Student: What is the target?

Tutor: A VapC family toxin from a type II toxin-antitoxin system of Longimicrobium sp.

Student: We have an 84-residue minibinder against it.

The target's sequence is MPKPRIYLDTTIPSAFHTDRADPDMIERRATTRIWWDVAARSFELVVSDVVLQELSDGRPEQALLRLELVKNLRRLRSGPAELATALAYMRQKVMPGNPLADALHLAIASHQRCDVLVTWNYHHLANPNKLDRIKKLNAGMGLFLPRILTPKQLLEGG

The starting binder is ESEEFREFLLEIYYKTKKDFSGPSLYLIFHKLKGNPYYGDDPESRERRFLAFFFLQQLDSGYSLEDAVEIVMEFYEEYLEIMKQ

Structure prediction before any mutation:
Amino acid sequence: MPKPRIYLDTTIPSAFHTDRADPDMIERRATTRIWWDVAARSFELVVSDVVLQELSDGRPEQALLRLELVKNLRRLRSGPAELATALAYMRQKVMPGNPLADALHLAIASHQRCDVLVTWNYHHLANPNKLDRIKKLNAGMGLFLPRILTPKQLLEGG
Amino acid sequence: ESEEFREFLLEIYYKTKKDFSGPSLYLIFHKLKGNPYYGDDPESRERRFLAFFFLQQLDSGYSLEDAVEIVMEFYEEYLEIMKQ
């Protein structure tokens, strides 16, 4: 059986290499690093061109560390089909604030049949009040819907 | 506005020398300092997103003309959605 494919949104490499000192971010960093060590051996970890663009726009020192972390992972491409799906998500207002990048993360992960989209921004991507609508949109477009989970949820068997 | 963004895409095309890899794109965007889309404001970041997507269409084999049209059609629809 092929390894499960796990799409990493931008928050994952960002948390892995955060220099924030508040306790919540230090805990996220630690959790992310523990998860990464296990996941890299067990799953196919992937990123996308959107993830690379977002990481590139960060502070230069942090951007370089984060890009280095993901440089050898398979990079999924965003084509016209993924853009059309992202626009459908945005038109239906299924994500808070209607963020283009989050819509693209889910669209790419759906079109590329990722088993899981892993993120620290769970509420932005999988708002419980909107999840049923997202599922219906994907089904209507003939798309698979990835499970959306945090690294903590995945470590807990999730 | 639209014509200004279209000309920005063409400028990026000629400056890439057909290298559309992610690390090369990062270096290209940082070398475009002084371009109206380089800043840290939300609009500039968004337009860099669209420029990055444009280069990905070229890497996938679309012609220059088709890649520009794909991005401009997406941008126009995106703007309509954001108006509500």

Where do they meet?

Tutor: Binder helices 3 and 4 cover a hydrophobic patch formed by the target's V50, P80, L83, L87, M90 and L100, edged by its charged D49, D57, R77 and R91. All structures and effects on binding here are computed, not measured. Each trial mutates the best binder so far, called the reference.

Student: Is the loop mutation F20Y predicted to improve binding?

Tutor: No, it's roughly neutral. The phenylalanine only grazes the target's R75, and tyrosine finds no lasting partner for its hydroxyl.

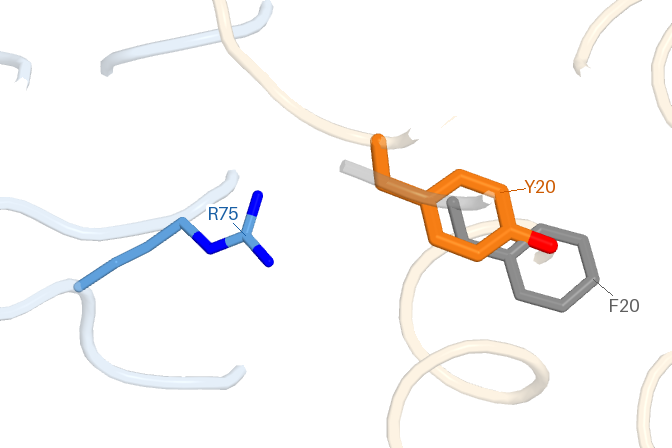
F20Y near target R75, with the old side chain gray, the new one orange and target residues blue. These views use one predicted model apiece and draw its polar contacts as dashes; the text goes by what most predictions agree on, which may be fewer bonds.

Student: Does F74W, in helix 4, show enhanced predicted affinity over the reference?

Tutor: No, comparable. Both rings rest against the target's L83, L87 and L100. Tryptophan adds a hydrogen bond to that L83's backbone, without evident benefit.

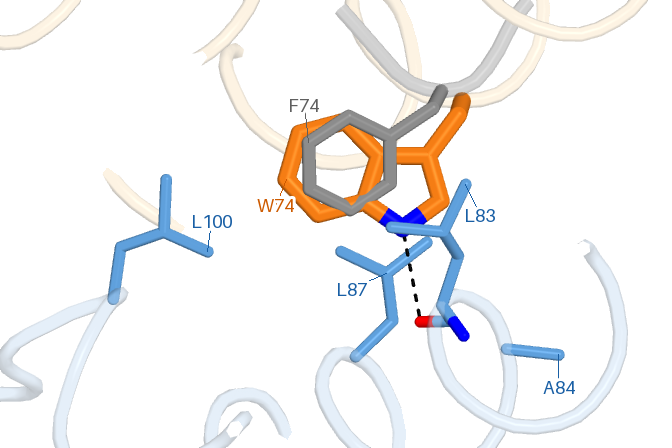
F74W with target L83, A84, L87 and L100.

Student: Would F49A with F52W, in helix 3, be expected to raise or lower binding?

Tutor: Neither, most likely. Alanine gives up F49's contacts with the target's V50, L100, A101 and L104, and just brushes its Q53. W52 stays against target D49 and Q53, reaches L52 and hydrogen-bonds to D49's backbone. Gains and losses may cancel.

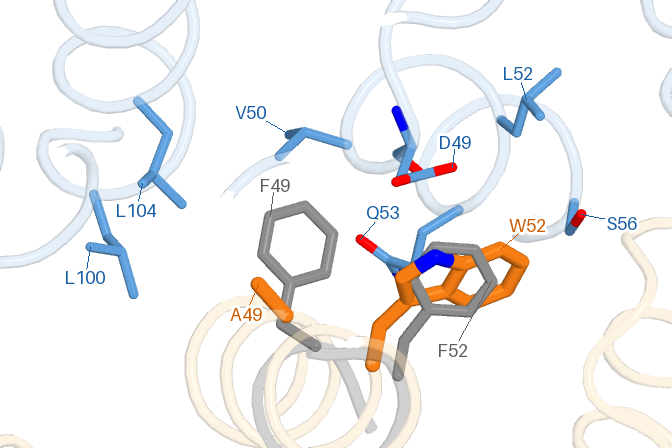
F49A and F52W with target D49, V50, L52, Q53, L100 and L104.

Student: Should F29Q, in helix 2, together with F74Y improve binding?

Tutor: No, the prediction is about level. Q29 hydrogen-bonds to the target's D57, where phenylalanine had no regular contact. Y74 trades target L100 for P80 and A84, hydrogen-bonding to P80's backbone. New hydrogen bonds may merely replace those made with water.

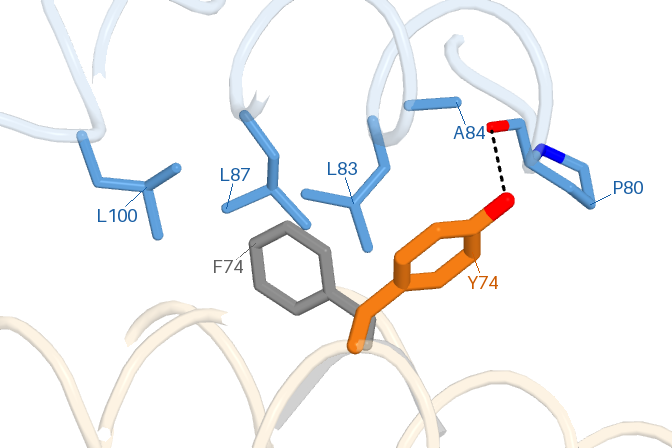
F74Y with target P80, L83, A84, L87 and L100.

Student: Does the variant with R48K in helix 3 and Y78W in helix 4 show enhanced affinity?

Tutor: No, its computed affinity is comparable. Lysine preserves arginine's salt bridge to the target's D57, and tryptophan lies against target M90, as tyrosine does. The starting design remains the reference.

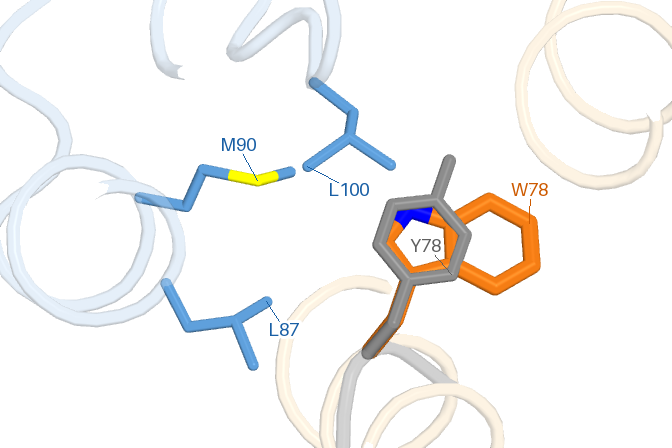
Y78W with target L87, M90 and L100.

Student: Would Y78W alone be expected to raise or lower binding?

Tutor: Raise it, most likely, so it becomes the reference. The larger ring now spans the target's L87 as well as M90, plausibly burying more hydrophobic surface. As in the previous trial, binder E46 engages target L100, binder L50 meets target L83, and binder F74 leaves L100. The comparison suggests that R48K offsets the gain, despite keeping its salt bridge.

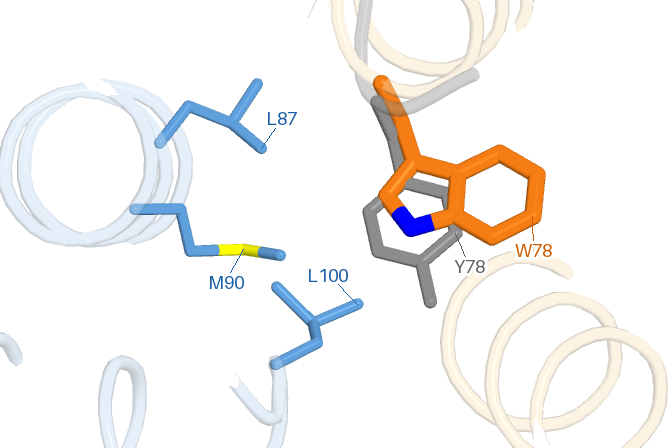
Y78W alone, with target L87, M90 and L100.

Student: Do E46D and D59L, both in helix 3, improve binding?

Tutor: Yes, the predicted gain is large, and both join W78 in the reference. D46 keeps glutamate's contact and backbone hydrogen bond with the target's L100. L59 loses the salt bridge to target R77 and hardly reaches it. The shorter aspartate might hold its hydrogen bond with less flexibility, but the contacts don't explain the gain, and neither mutation can be credited alone.

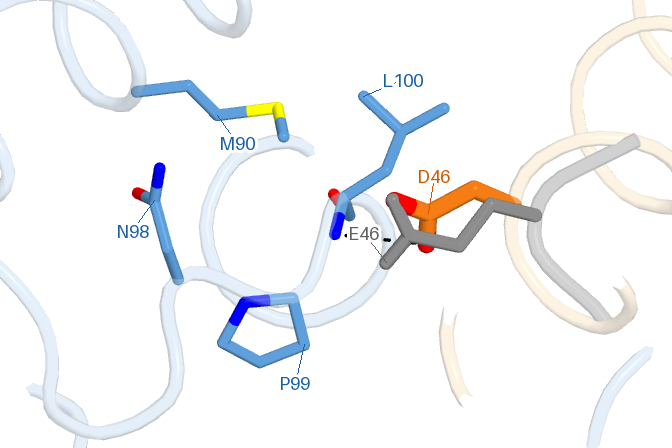
E46D with target M90, N98, P99 and L100.

Student: Does F53L, in helix 3, show enhanced predicted affinity over this reference?

Tutor: No, greatly diminished, so F53 stays. Its ring nestles against the target's S78, G79, P80 and L83, whereas leucine only skims V50, S78, L83 and L104. Binder D46 also loses its hydrogen bond, and binder L50 leaves target L83. Leucine is hydrophobic too, so the ring's size and flat shape probably matter.

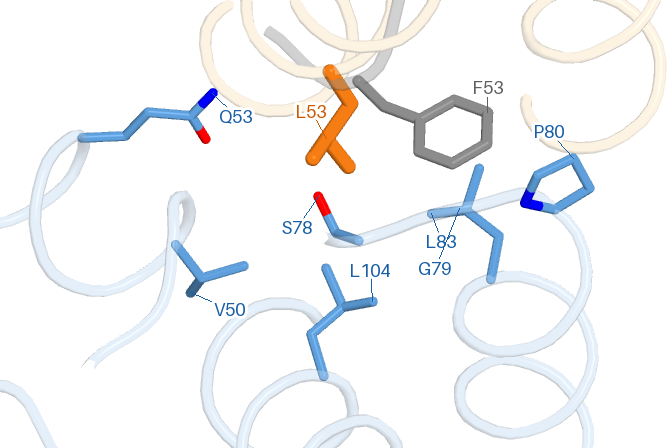
F53L with target V50, Q53, S78, G79, P80, L83 and L104.

Student: Would Y14E, in helix 1, plus F74H be expected to raise or lower binding?

Tutor: Neither; it would likely stay unchanged. Neither residue at binder position 14 engages the target consistently. H74 retains target L83 and L87 but loses P80 and A84, which F74 touches in this reference. Elsewhere, binder H30 gains a hydrogen bond to target D57.

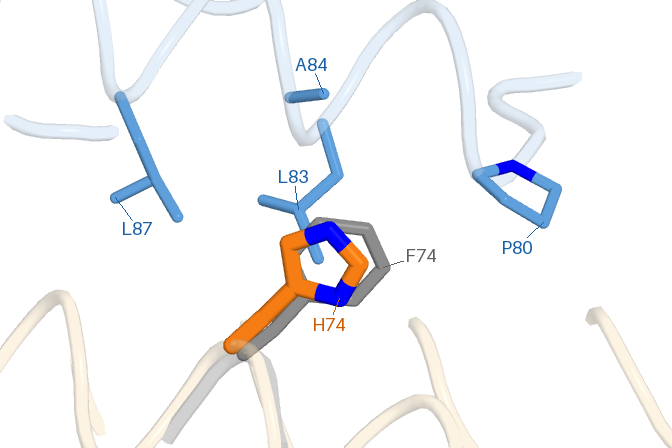
F74H, from the variant with Y14E, beside target P80, L83, A84 and L87.

Student: Does F74H by itself improve binding?

Tutor: No, it's predicted to be roughly neutral. Histidine again keeps only the target's L83 and L87. Every ring tried here reaches those leucines, which may be all this position requires.

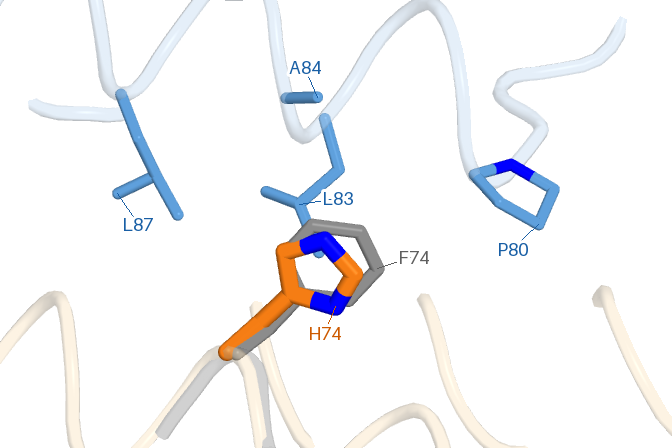
F74H alone, with target P80, L83, A84 and L87.

Student: Does the helix 3 variant with F52I and Q56S show enhanced affinity?

Tutor: No, the modelled affinity is comparable. Isoleucine leans on the target's Q53 as phenylalanine does, and serine turns glutamine's contact with target D49 into a hydrogen bond. Smaller side chains seem adequate against these polar residues.

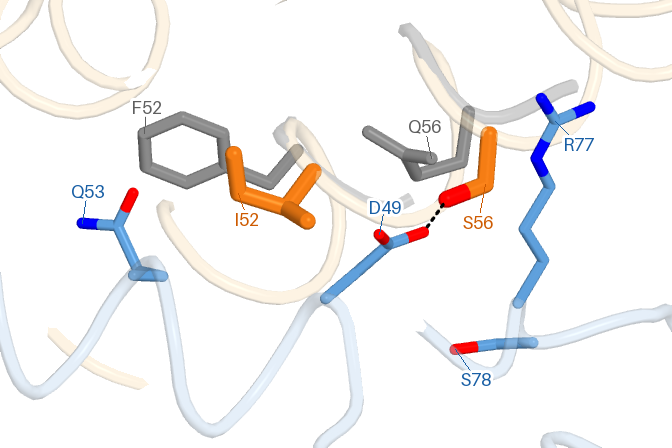
F52I and Q56S with target D49, Q53, R77 and S78.

Student: Would S60E, in helix 3, be expected to raise or lower binding?

Tutor: Probably neither. Serine scarcely reaches the target's R77, while glutamate lies along it and forms a salt bridge. At the interface's edge, water may weaken that attraction.

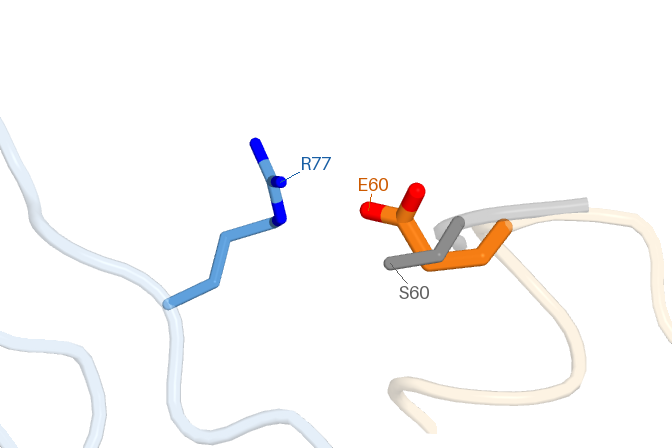
S60E with target R77.

Student: Does combining the loop mutation G22N with S60E improve binding?

Tutor: No, the prediction stays roughly neutral. The E60 salt bridge to target R77 recurs, and asparagine loses glycine's faint contact with target R75. As with F20Y, this loop seems to offer little.

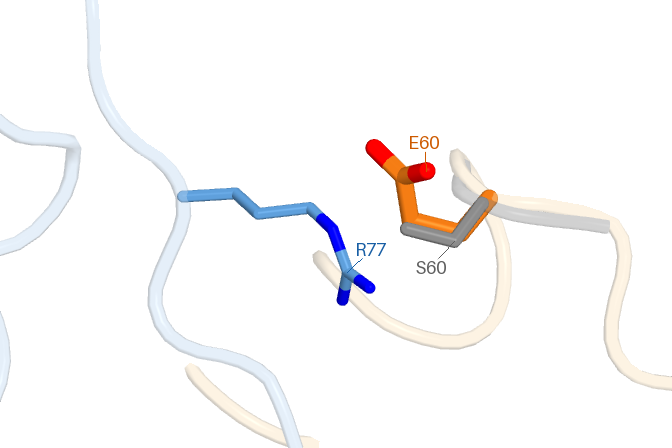
S60E, from the variant with G22N, beside target R77.

Student: Does Q57R in helix 3, with E80D in helix 4, show enhanced predicted affinity?

Tutor: No, comparable. Arginine keeps glutamine's hydrogen bond to the backbone of target S78. D80 forms a salt bridge to target R91, which E80 does not. Binder E77 already pairs with that arginine in the reference, so another acid may add little.

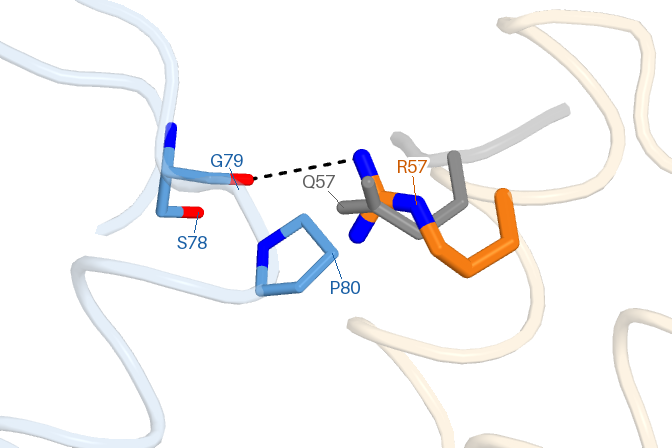
Q57R with target S78, G79 and P80.

Student: Would L25V, in helix 2, with E80D be expected to raise or lower binding?

Tutor: Neither, in all likelihood. Leucine and valine both lack a stable target contact, and D80 again pairs with target R91 to no apparent advantage.

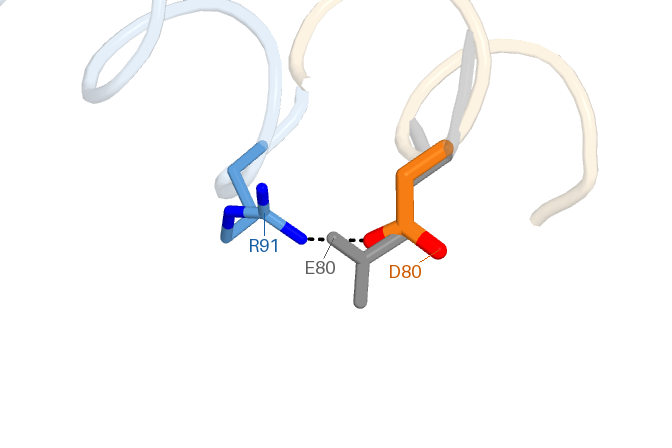
E80D with target R91.

Student: Do Q57R and L59D together improve binding?

Tutor: No, they're computed to be roughly neutral. D59 restores the salt bridge to the target's R77. Binder R57 keeps the hydrogen bond to target S78 and touches P80, but brings its positive charge near R77. These effects may cancel. Alternatively, position 59 may matter little, which would point to E46D for the earlier gain, though no trial isolates it.

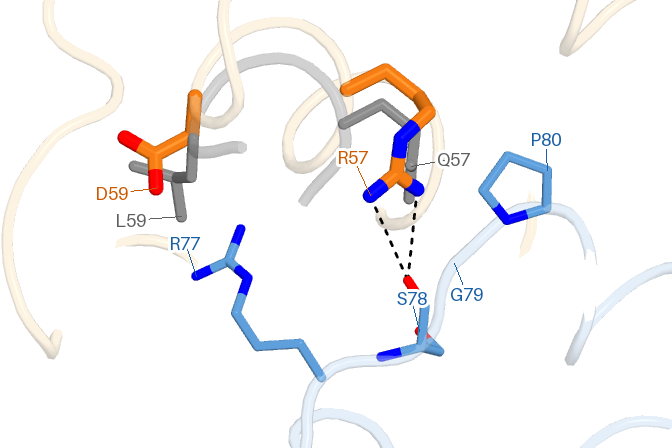
Q57R and L59D with target R77, S78, G79 and P80.

Student: Which design is best overall?

Tutor: The one carrying Y78W, E46D and D59L. It is predicted to bind far better than the start, with a confidently modelled interface.

Its sequence is ESEEFREFLLEIYYKTKKDFSGPSLYLIFHKLKGNPYYGDDPESRDRRFLAFFFLQQLLSGYSLEDAVEIVMEFYEEWLEIMKQ

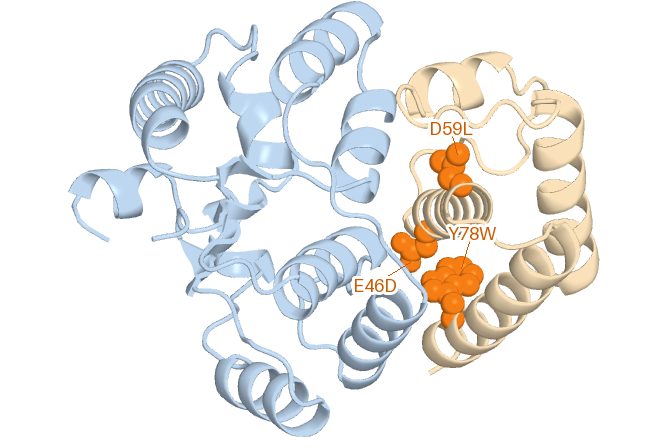
The final complex, with the target pale blue, the binder pale orange and side chains that differ from the start as orange spheres.

Student: What does this target want from a binder?

Tutor: The predictions favor large rings on its hydrophobic patch: phenylalanine at binder position 53, against target S78 through L83, and tryptophan at 78, across target L87 and M90. Binder L50 and I81 extend that cover, and position 74 accepts any of the rings tried. The predictions also favor aspartate at 46, hydrogen-bonded to the backbone of target L100, in combination with leucine at 59.

Around the edge, the best design pairs its R48 with target D57, its E77 with target R91 and its Q57 with the backbone of target S78. The predictions argue against shrinking binder F53 to leucine and, less directly, against R48K. They give little reason to add further salt bridges to the target's R77 or R91.